The starting design was a 90-residue minibinder that laid several strands and a long loop against a bacterial acireductone dioxygenase.

Target sequence: MWSADVELQRDAGDEKILSAYGREIKRLSDEAGYNSIDVFRIAPDNPNRVAFRQKFLAEHTHDEDEVRFFVEGSAAFYLHIGDKVYRVVCTRGDLLSVPAGTPHWFDMGSEPSFTAIRLFVSPEGWVAKFTGSAIAETLPLFESGAASPAVAQA

Starting binder: MIKIFDDPFINIALEKGKLYIQKGYADEKSKISIEGVPKYSKSESKTIEVSDLENESYIVEANGESLLLKIENNKLIAYLNGKKIKVVDV

Backbone model:
Amino acid sequence: MWSADVELQRDAGDEKILSAYGREIKRLSDEAGYNSIDVFRIAPDNPNRVAFRQKFLAEHTHDEDEVRFFVEGSAAFYLHIGDKVYRVVCTRGDLLSVPAGTPHWFDMGSEPSFTAIRLFVSPEGWVAKFTGSAIAETLPLFESGAASPAVAQA
Amino acid sequence: MIKIFDDPFINIALEKGKLYIQKGYADEKSKISIEGVPKYSKSESKTIEVSDLENESYIVEANGESLLLKIENNKLIAYLNGKKIKVVDV
């Protein structure tokens, strides 16, 4: 888990976000060569939210490691390893690394709300190579708050 | 890395004098959609040198979107459907 060097406002710009985690980013970049770095942010009122969701909801691979740190919000990664699929829900403070070549998909939900720092070896790390498998259609979709603790206690 | 454009269909990044361009495509054969939006099944990528734009513009088109990339006065400028959306010193 990473920590910020300074407190961030909810509407902080990308540069402030990256500066706040600059020590941790530099360490990971120095150790693993992830020198192409940006911030992805989406709110529930984004008019392209469904298209963004569908962009990565089918099983794919990347030629590079996919590394994401969640600054705020949540989303789910589904990792297809062997003959099993592992659902990993990332929230604030989580760092996820998906090794190159690992079949996976990503679901941000129908009302996506998150901010993530994305780390790549190069901008070519954006390229998805779709496997053609329909396996993602056989597994449950993600919705933030689907397993709400308040509901479970009732 | 500088994000020039990043929407569901077109992604463009600038890094070390190169423009990295990706286009995403919906699965035409998919029977499953969410709110009428089908899943993606393809992407294409291309890398061009920023210096290639010194003499001519470059057009990126996908899903009804048309991005024009050009250099004016040592600035890389991106237009989305004729509207200026990004300016970066180069």

All structures and binding effects here were computed, and none has been tested experimentally.

The binder's strands covered the target's Asp38, Pro123 and Trp126, with binder Lys3 and Asp6 forming salt bridges to target Asp38 and Arg118, respectively. Binder Pro8 nestled against target Asn48, Ala51 and Phe52, while the long loop brought Ile34, Val37 and Tyr40 alongside the target helix bearing Gln54 and Lys55.

With Asn11Glu, Glu15Phe and Gly24Asp introduced, the first candidate's predicted affinity rose. Both new carboxylates paired with target Lys55, which had previously hydrogen-bonded to binder Asn11. At position 15, a hydrogen bond to target Ser36 gave way to a ring lying across Asn35, Ser36, Ser122 and Pro123. Charge pairing and added burial could both have helped, and all three swaps entered the running best.

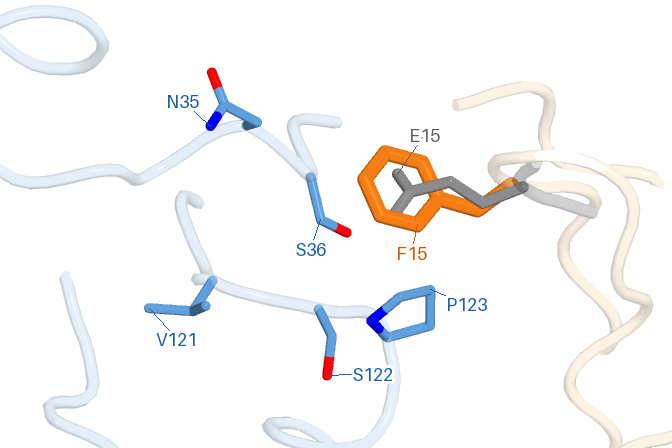
Glu15Phe near target Asn35, Ser36, Ser122 and Pro123, with the old side chain gray, the new one orange and target residues blue. The close-ups each come from a single predicted structure, whose polar contacts are dashed; some don't hold up in repeat predictions, and the text doesn't count them.

Per the model, Ile34Glu with Ser41Ala and Ser43Thr probably impaired recognition severely. Binder Ile34 had leaned on target Val50, Arg53 and Gln54, whereas glutamate found no stable partner, and the binder shifted. The new Ala41 and Thr43 both met target Phe130, apparently too little to offset a lost hydrophobic contact. The swaps were dropped.

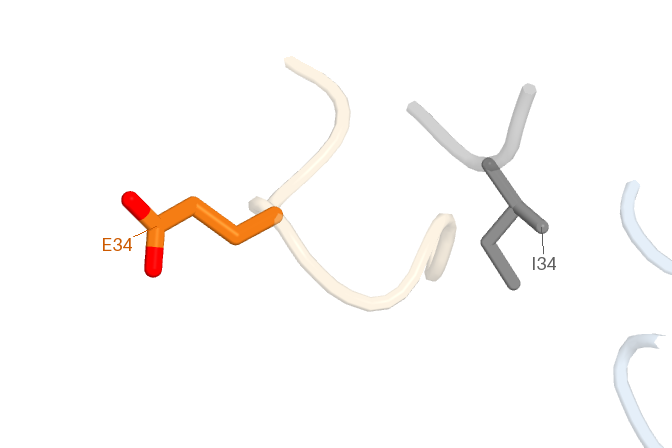
Ile34Glu, with the old binder superposed on the new pose and no target residue near enough to draw.

For predicted binding, Asp6Asn was about neutral and was not kept. The aspartate had paired with target Arg118 but also sat near the target's negative Asp38; asparagine only grazed Phe40, Phe52 and Arg118. Losing an attraction and a repulsion together may have evened out, particularly as binder Glu11 picked up a bridge to Arg118.

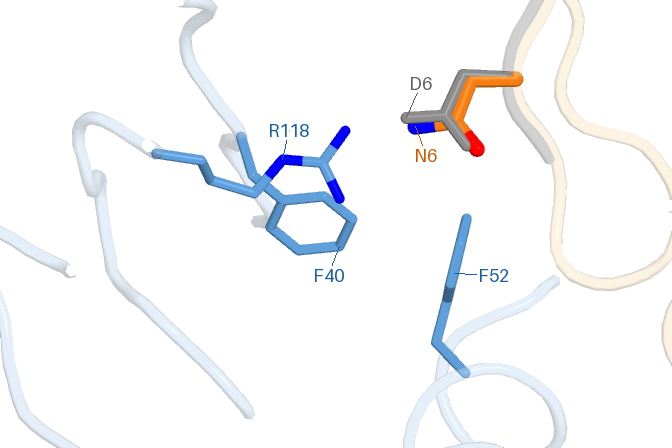
Asp6Asn beside target Phe40, Phe52 and Arg118.

With Glu11Asn and Tyr40Val introduced, modeled affinity held roughly steady, leaving the running best unchanged. Position 11 lost its salt bridge to target Lys55 but stayed against Trp126. Valine preserved the backbone hydrogen bond to target Gln54 and still touched Lys55 and Phe130, which suggested that a smaller hydrophobe could do much of the tyrosine's job.

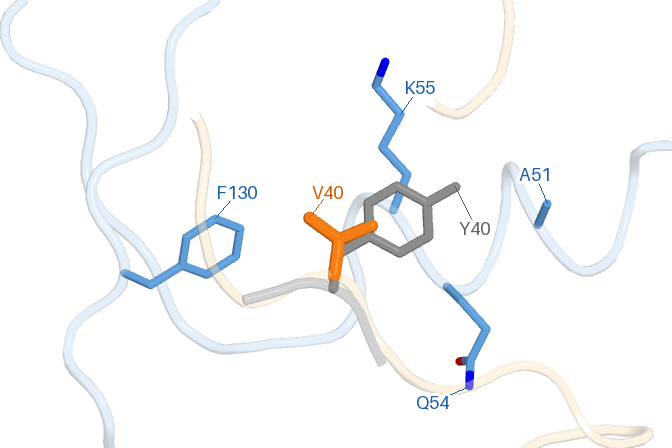
Tyr40Val among target Ala51, Gln54, Lys55 and Phe130.

In the model, Glu11Asp, Tyr40Arg and Lys42Trp together probably weakened recognition and were set aside. Binder Asp11 kept the glutamate's contacts, and Trp42, like the lysine, merely brushed target Phe130. Arg40 retained the backbone hydrogen bond but no longer rested against target Gln54 or Phe130. That loss, with a positive charge beside target Lys55, seemed the likeliest cause.

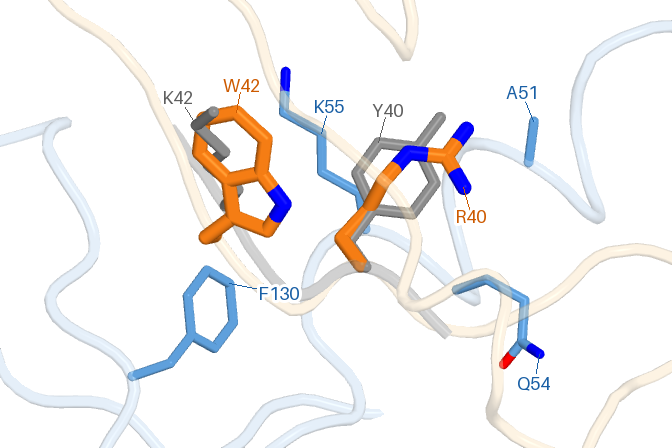
Tyr40Arg and Lys42Trp with target Ala51, Gln54, Lys55 and Phe130.

Lys3Arg was essentially neutral for computed binding, so lysine stayed. Either side chain made the salt bridge to target Asp38 and the hydrogen bond to the Val39 backbone, and either sat near the like-charged Arg118. The larger cation evidently added little.

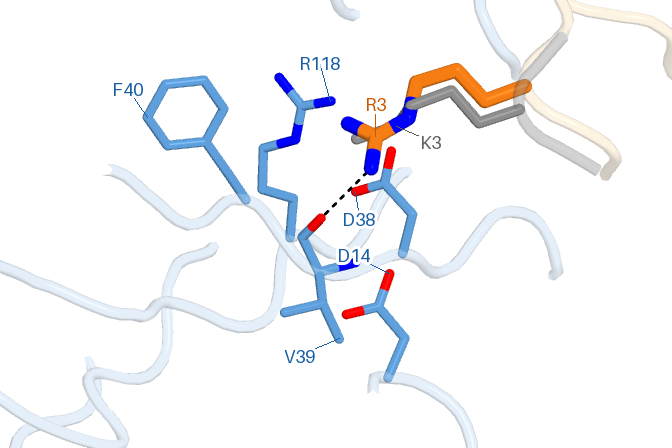
Lys3Arg near target Asp38, Val39 and Arg118.

With Asp24Asn introduced, predicted affinity fell. Aspartate had lain against target Lys55 in a salt bridge, while the similarly sized amide hardly reached it. This single swap argued that the negative charge at binder position 24 mattered, and Asp24 was retained.

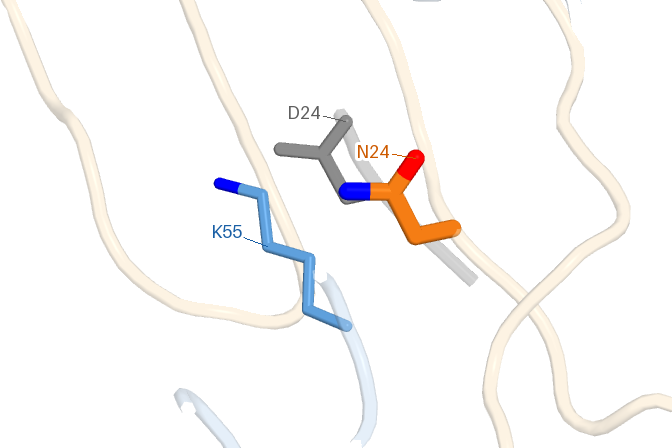
Asp24Asn beside target Lys55.

Per the model, Pro8Ile, Ala13Trp and Tyr40Glu probably damaged recognition badly and were discarded. The binder could not be placed reliably, so there were no new contacts to interpret. It had lost a rigid proline by target Phe52, gained bulk where alanine met target Pro123 and Trp126, and traded a well-seated ring for a charge; any of these could have been responsible.

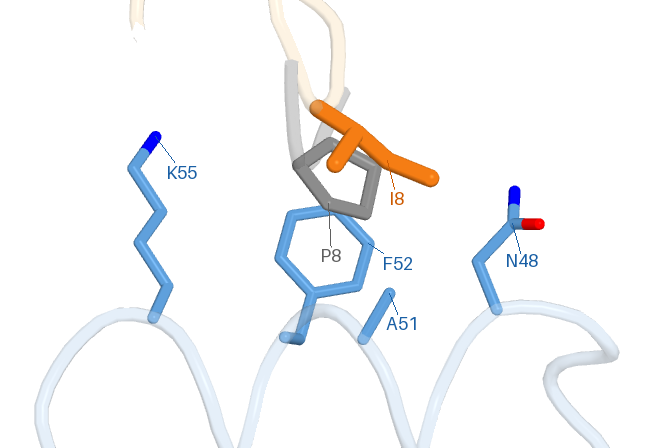
Pro8Ile with target Asn48, Ala51, Phe52 and Lys55.

For modeled binding, Tyr20Ala with Lys42Tyr was detrimental and went no further. Binder Tyr20 had covered target Pro123 and Glu124; in a shifted pose, alanine met Pro123 and Trp126 instead. Binder Tyr42 made no lasting contact, and Asp6 lost its bridge to target Arg118. The ring at position 20 may have helped hold the strands in place.

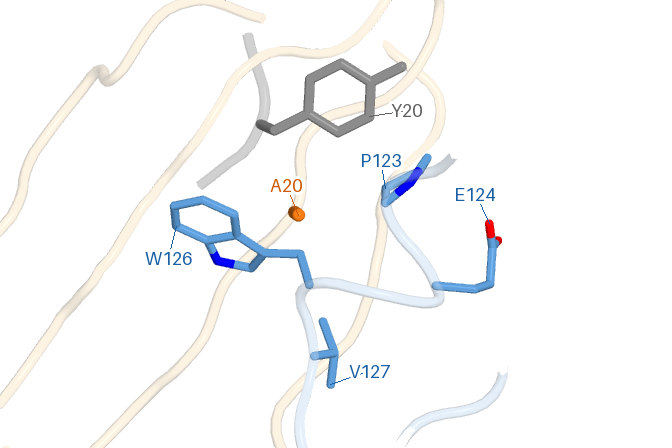
Tyr20Ala near target Pro123, Glu124, Trp126 and Val127.

With Ser43Tyr introduced, expected affinity fell, and serine stayed. Serine had only skimmed target Ala128 and Phe130, whereas tyrosine lay along Val127, Ala128 and Lys129. The contacts did not explain the decline, a reminder that touching more surface need not help.

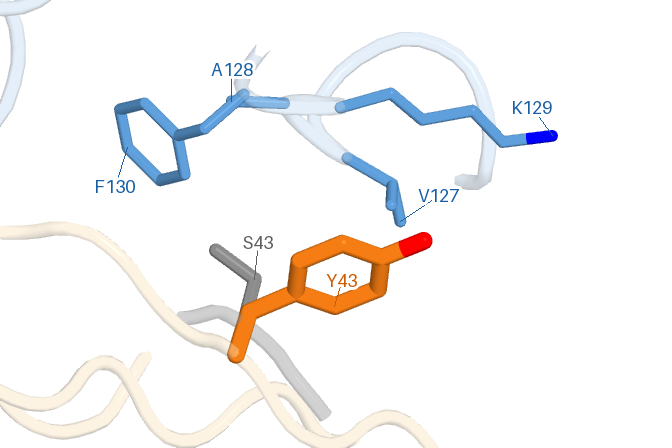
Ser43Tyr alongside target Val127, Ala128, Lys129 and Phe130.

According to the model, Ile32Lys, Val37Lys and Tyr40Asp probably impaired recognition greatly, and none was kept. Binder positions 32 and 40 lost steady contact with the target. Position 37 left target Val50 and Gln54 for Glu137, and binder Ile34 came away from Val50 and Arg53. Replacing three largely nonpolar side chains with charges appeared to peel the loop off the helix.

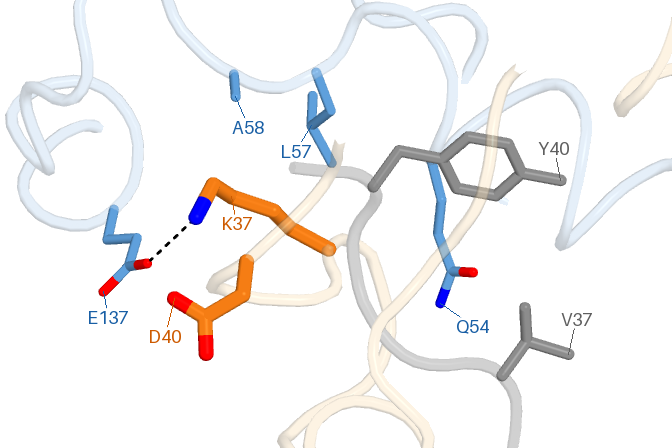
Val37Lys and Tyr40Asp near target Gln54, Leu57, Ala58 and Glu137, with the old binder superposed on the new pose.

For predicted binding, Glu11Tyr with Ile34Leu was beneficial, and this candidate became the running best. Position 11 exchanged its salt bridge to target Lys55 for a hydrogen bond to Asp38 while remaining against Trp126, a natural neighbor for an aromatic ring. Leucine held target Arg53 and Gln54 but released Val50. Binder Ala13 lost its contacts and Tyr40 its backbone hydrogen bond, so the gain came with trade-offs and could not be assigned to either swap alone.

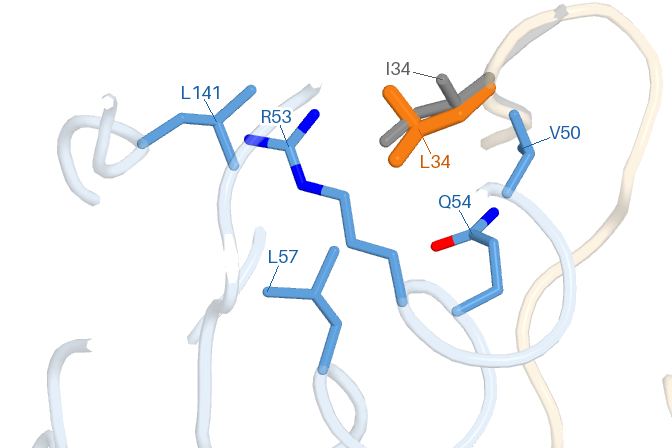
Ile34Leu near target Val50, Arg53, Gln54 and Leu57.

With Pro8Leu and Leu34Phe introduced, computed affinity fell sharply, and the running best stood. No trustworthy arrangement of the complex emerged. Removing the proline may have loosened the binder loop beside target Ala51 and Phe52, or phenylalanine may have been too bulky against target Arg53 and Gln54, but both readings were conjecture.

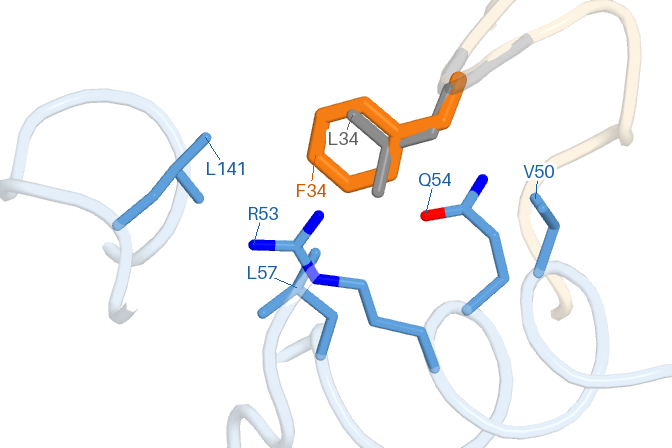
Leu34Phe with target Val50, Arg53, Gln54 and Leu57.

Per the model, Tyr40Phe probably enhanced recognition, and it joined the running best. Without its hydroxyl, the ring kept target Gln54 and Lys55 but traded Phe130 for Ala51, which binder Phe9 now touched too. A wholly nonpolar ring plausibly fitted better against that alanine and the aliphatic stems of its neighbors.

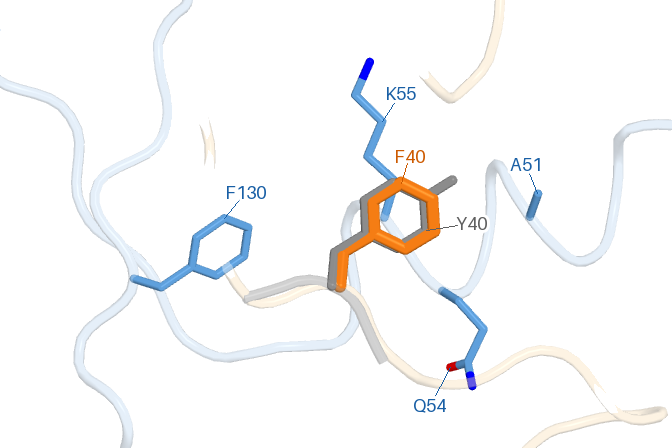
Tyr40Phe among target Ala51, Gln54, Lys55 and Phe130.

For modeled binding, Pro8Thr with Tyr11Ile and Phe40Met was strongly detrimental and was rejected. Threonine lost the proline's contacts with target Asn48 and Phe52, isoleucine could not hydrogen-bond to target Asp38, and methionine lay against only Lys55 of the ring's former partners. New backbone hydrogen bonds from positions 8 and 40 apparently did not compensate.

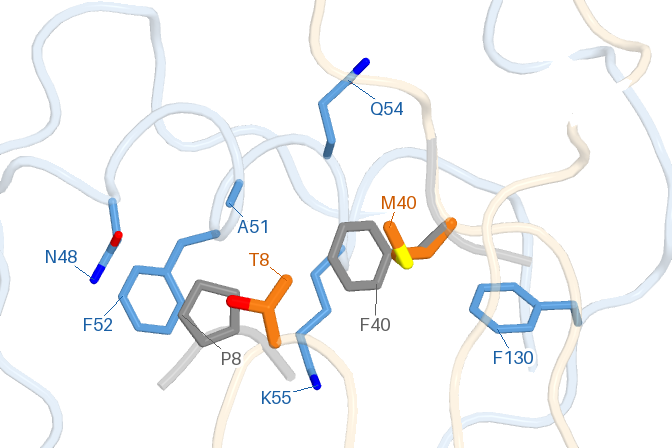
Phe40Met and Pro8Thr with target Asn48, Ala51, Phe52, Gln54 and Lys55.

The best design overall was therefore the Tyr40Phe candidate, predicted to bind far better than the start through a confidently modeled interface. Relative to the start, it carried Asn11Tyr, Glu15Phe, Gly24Asp, Ile34Leu and Tyr40Phe.

Final binder: MIKIFDDPFIYIALFKGKLYIQKDYADEKSKISLEGVPKFSKSESKTIEVSDLENESYIVEANGESLLLKIENNKLIAYLNGKKIKVVDV

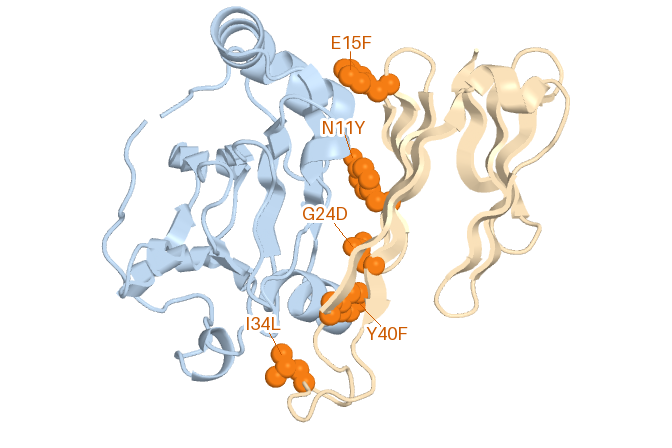
The whole final complex, with the target pale blue, the binder pale orange and side chains differing from the start as orange spheres.

Against this target, the predictions favored a nonpolar face along the helix from Val50 to Lys55: aliphatic side chains at binder positions 34 and 37, phenylalanine at 40, and proline at 8, although that proline was only ever replaced alongside other swaps. They favored a carboxylate at 24 for target Lys55 and accepted either lysine or arginine at 3 for target Asp38. Aromatic rings at 11, 15 and 20 suited the surface around target Pro123 and Trp126, with Tyr11 also reaching Asp38, though that evidence came from combined swaps. The predictions disfavored neutralizing position 24, placing tyrosine at 43, and combinations that shrank position 20 or put charges at 34, 37 or 40.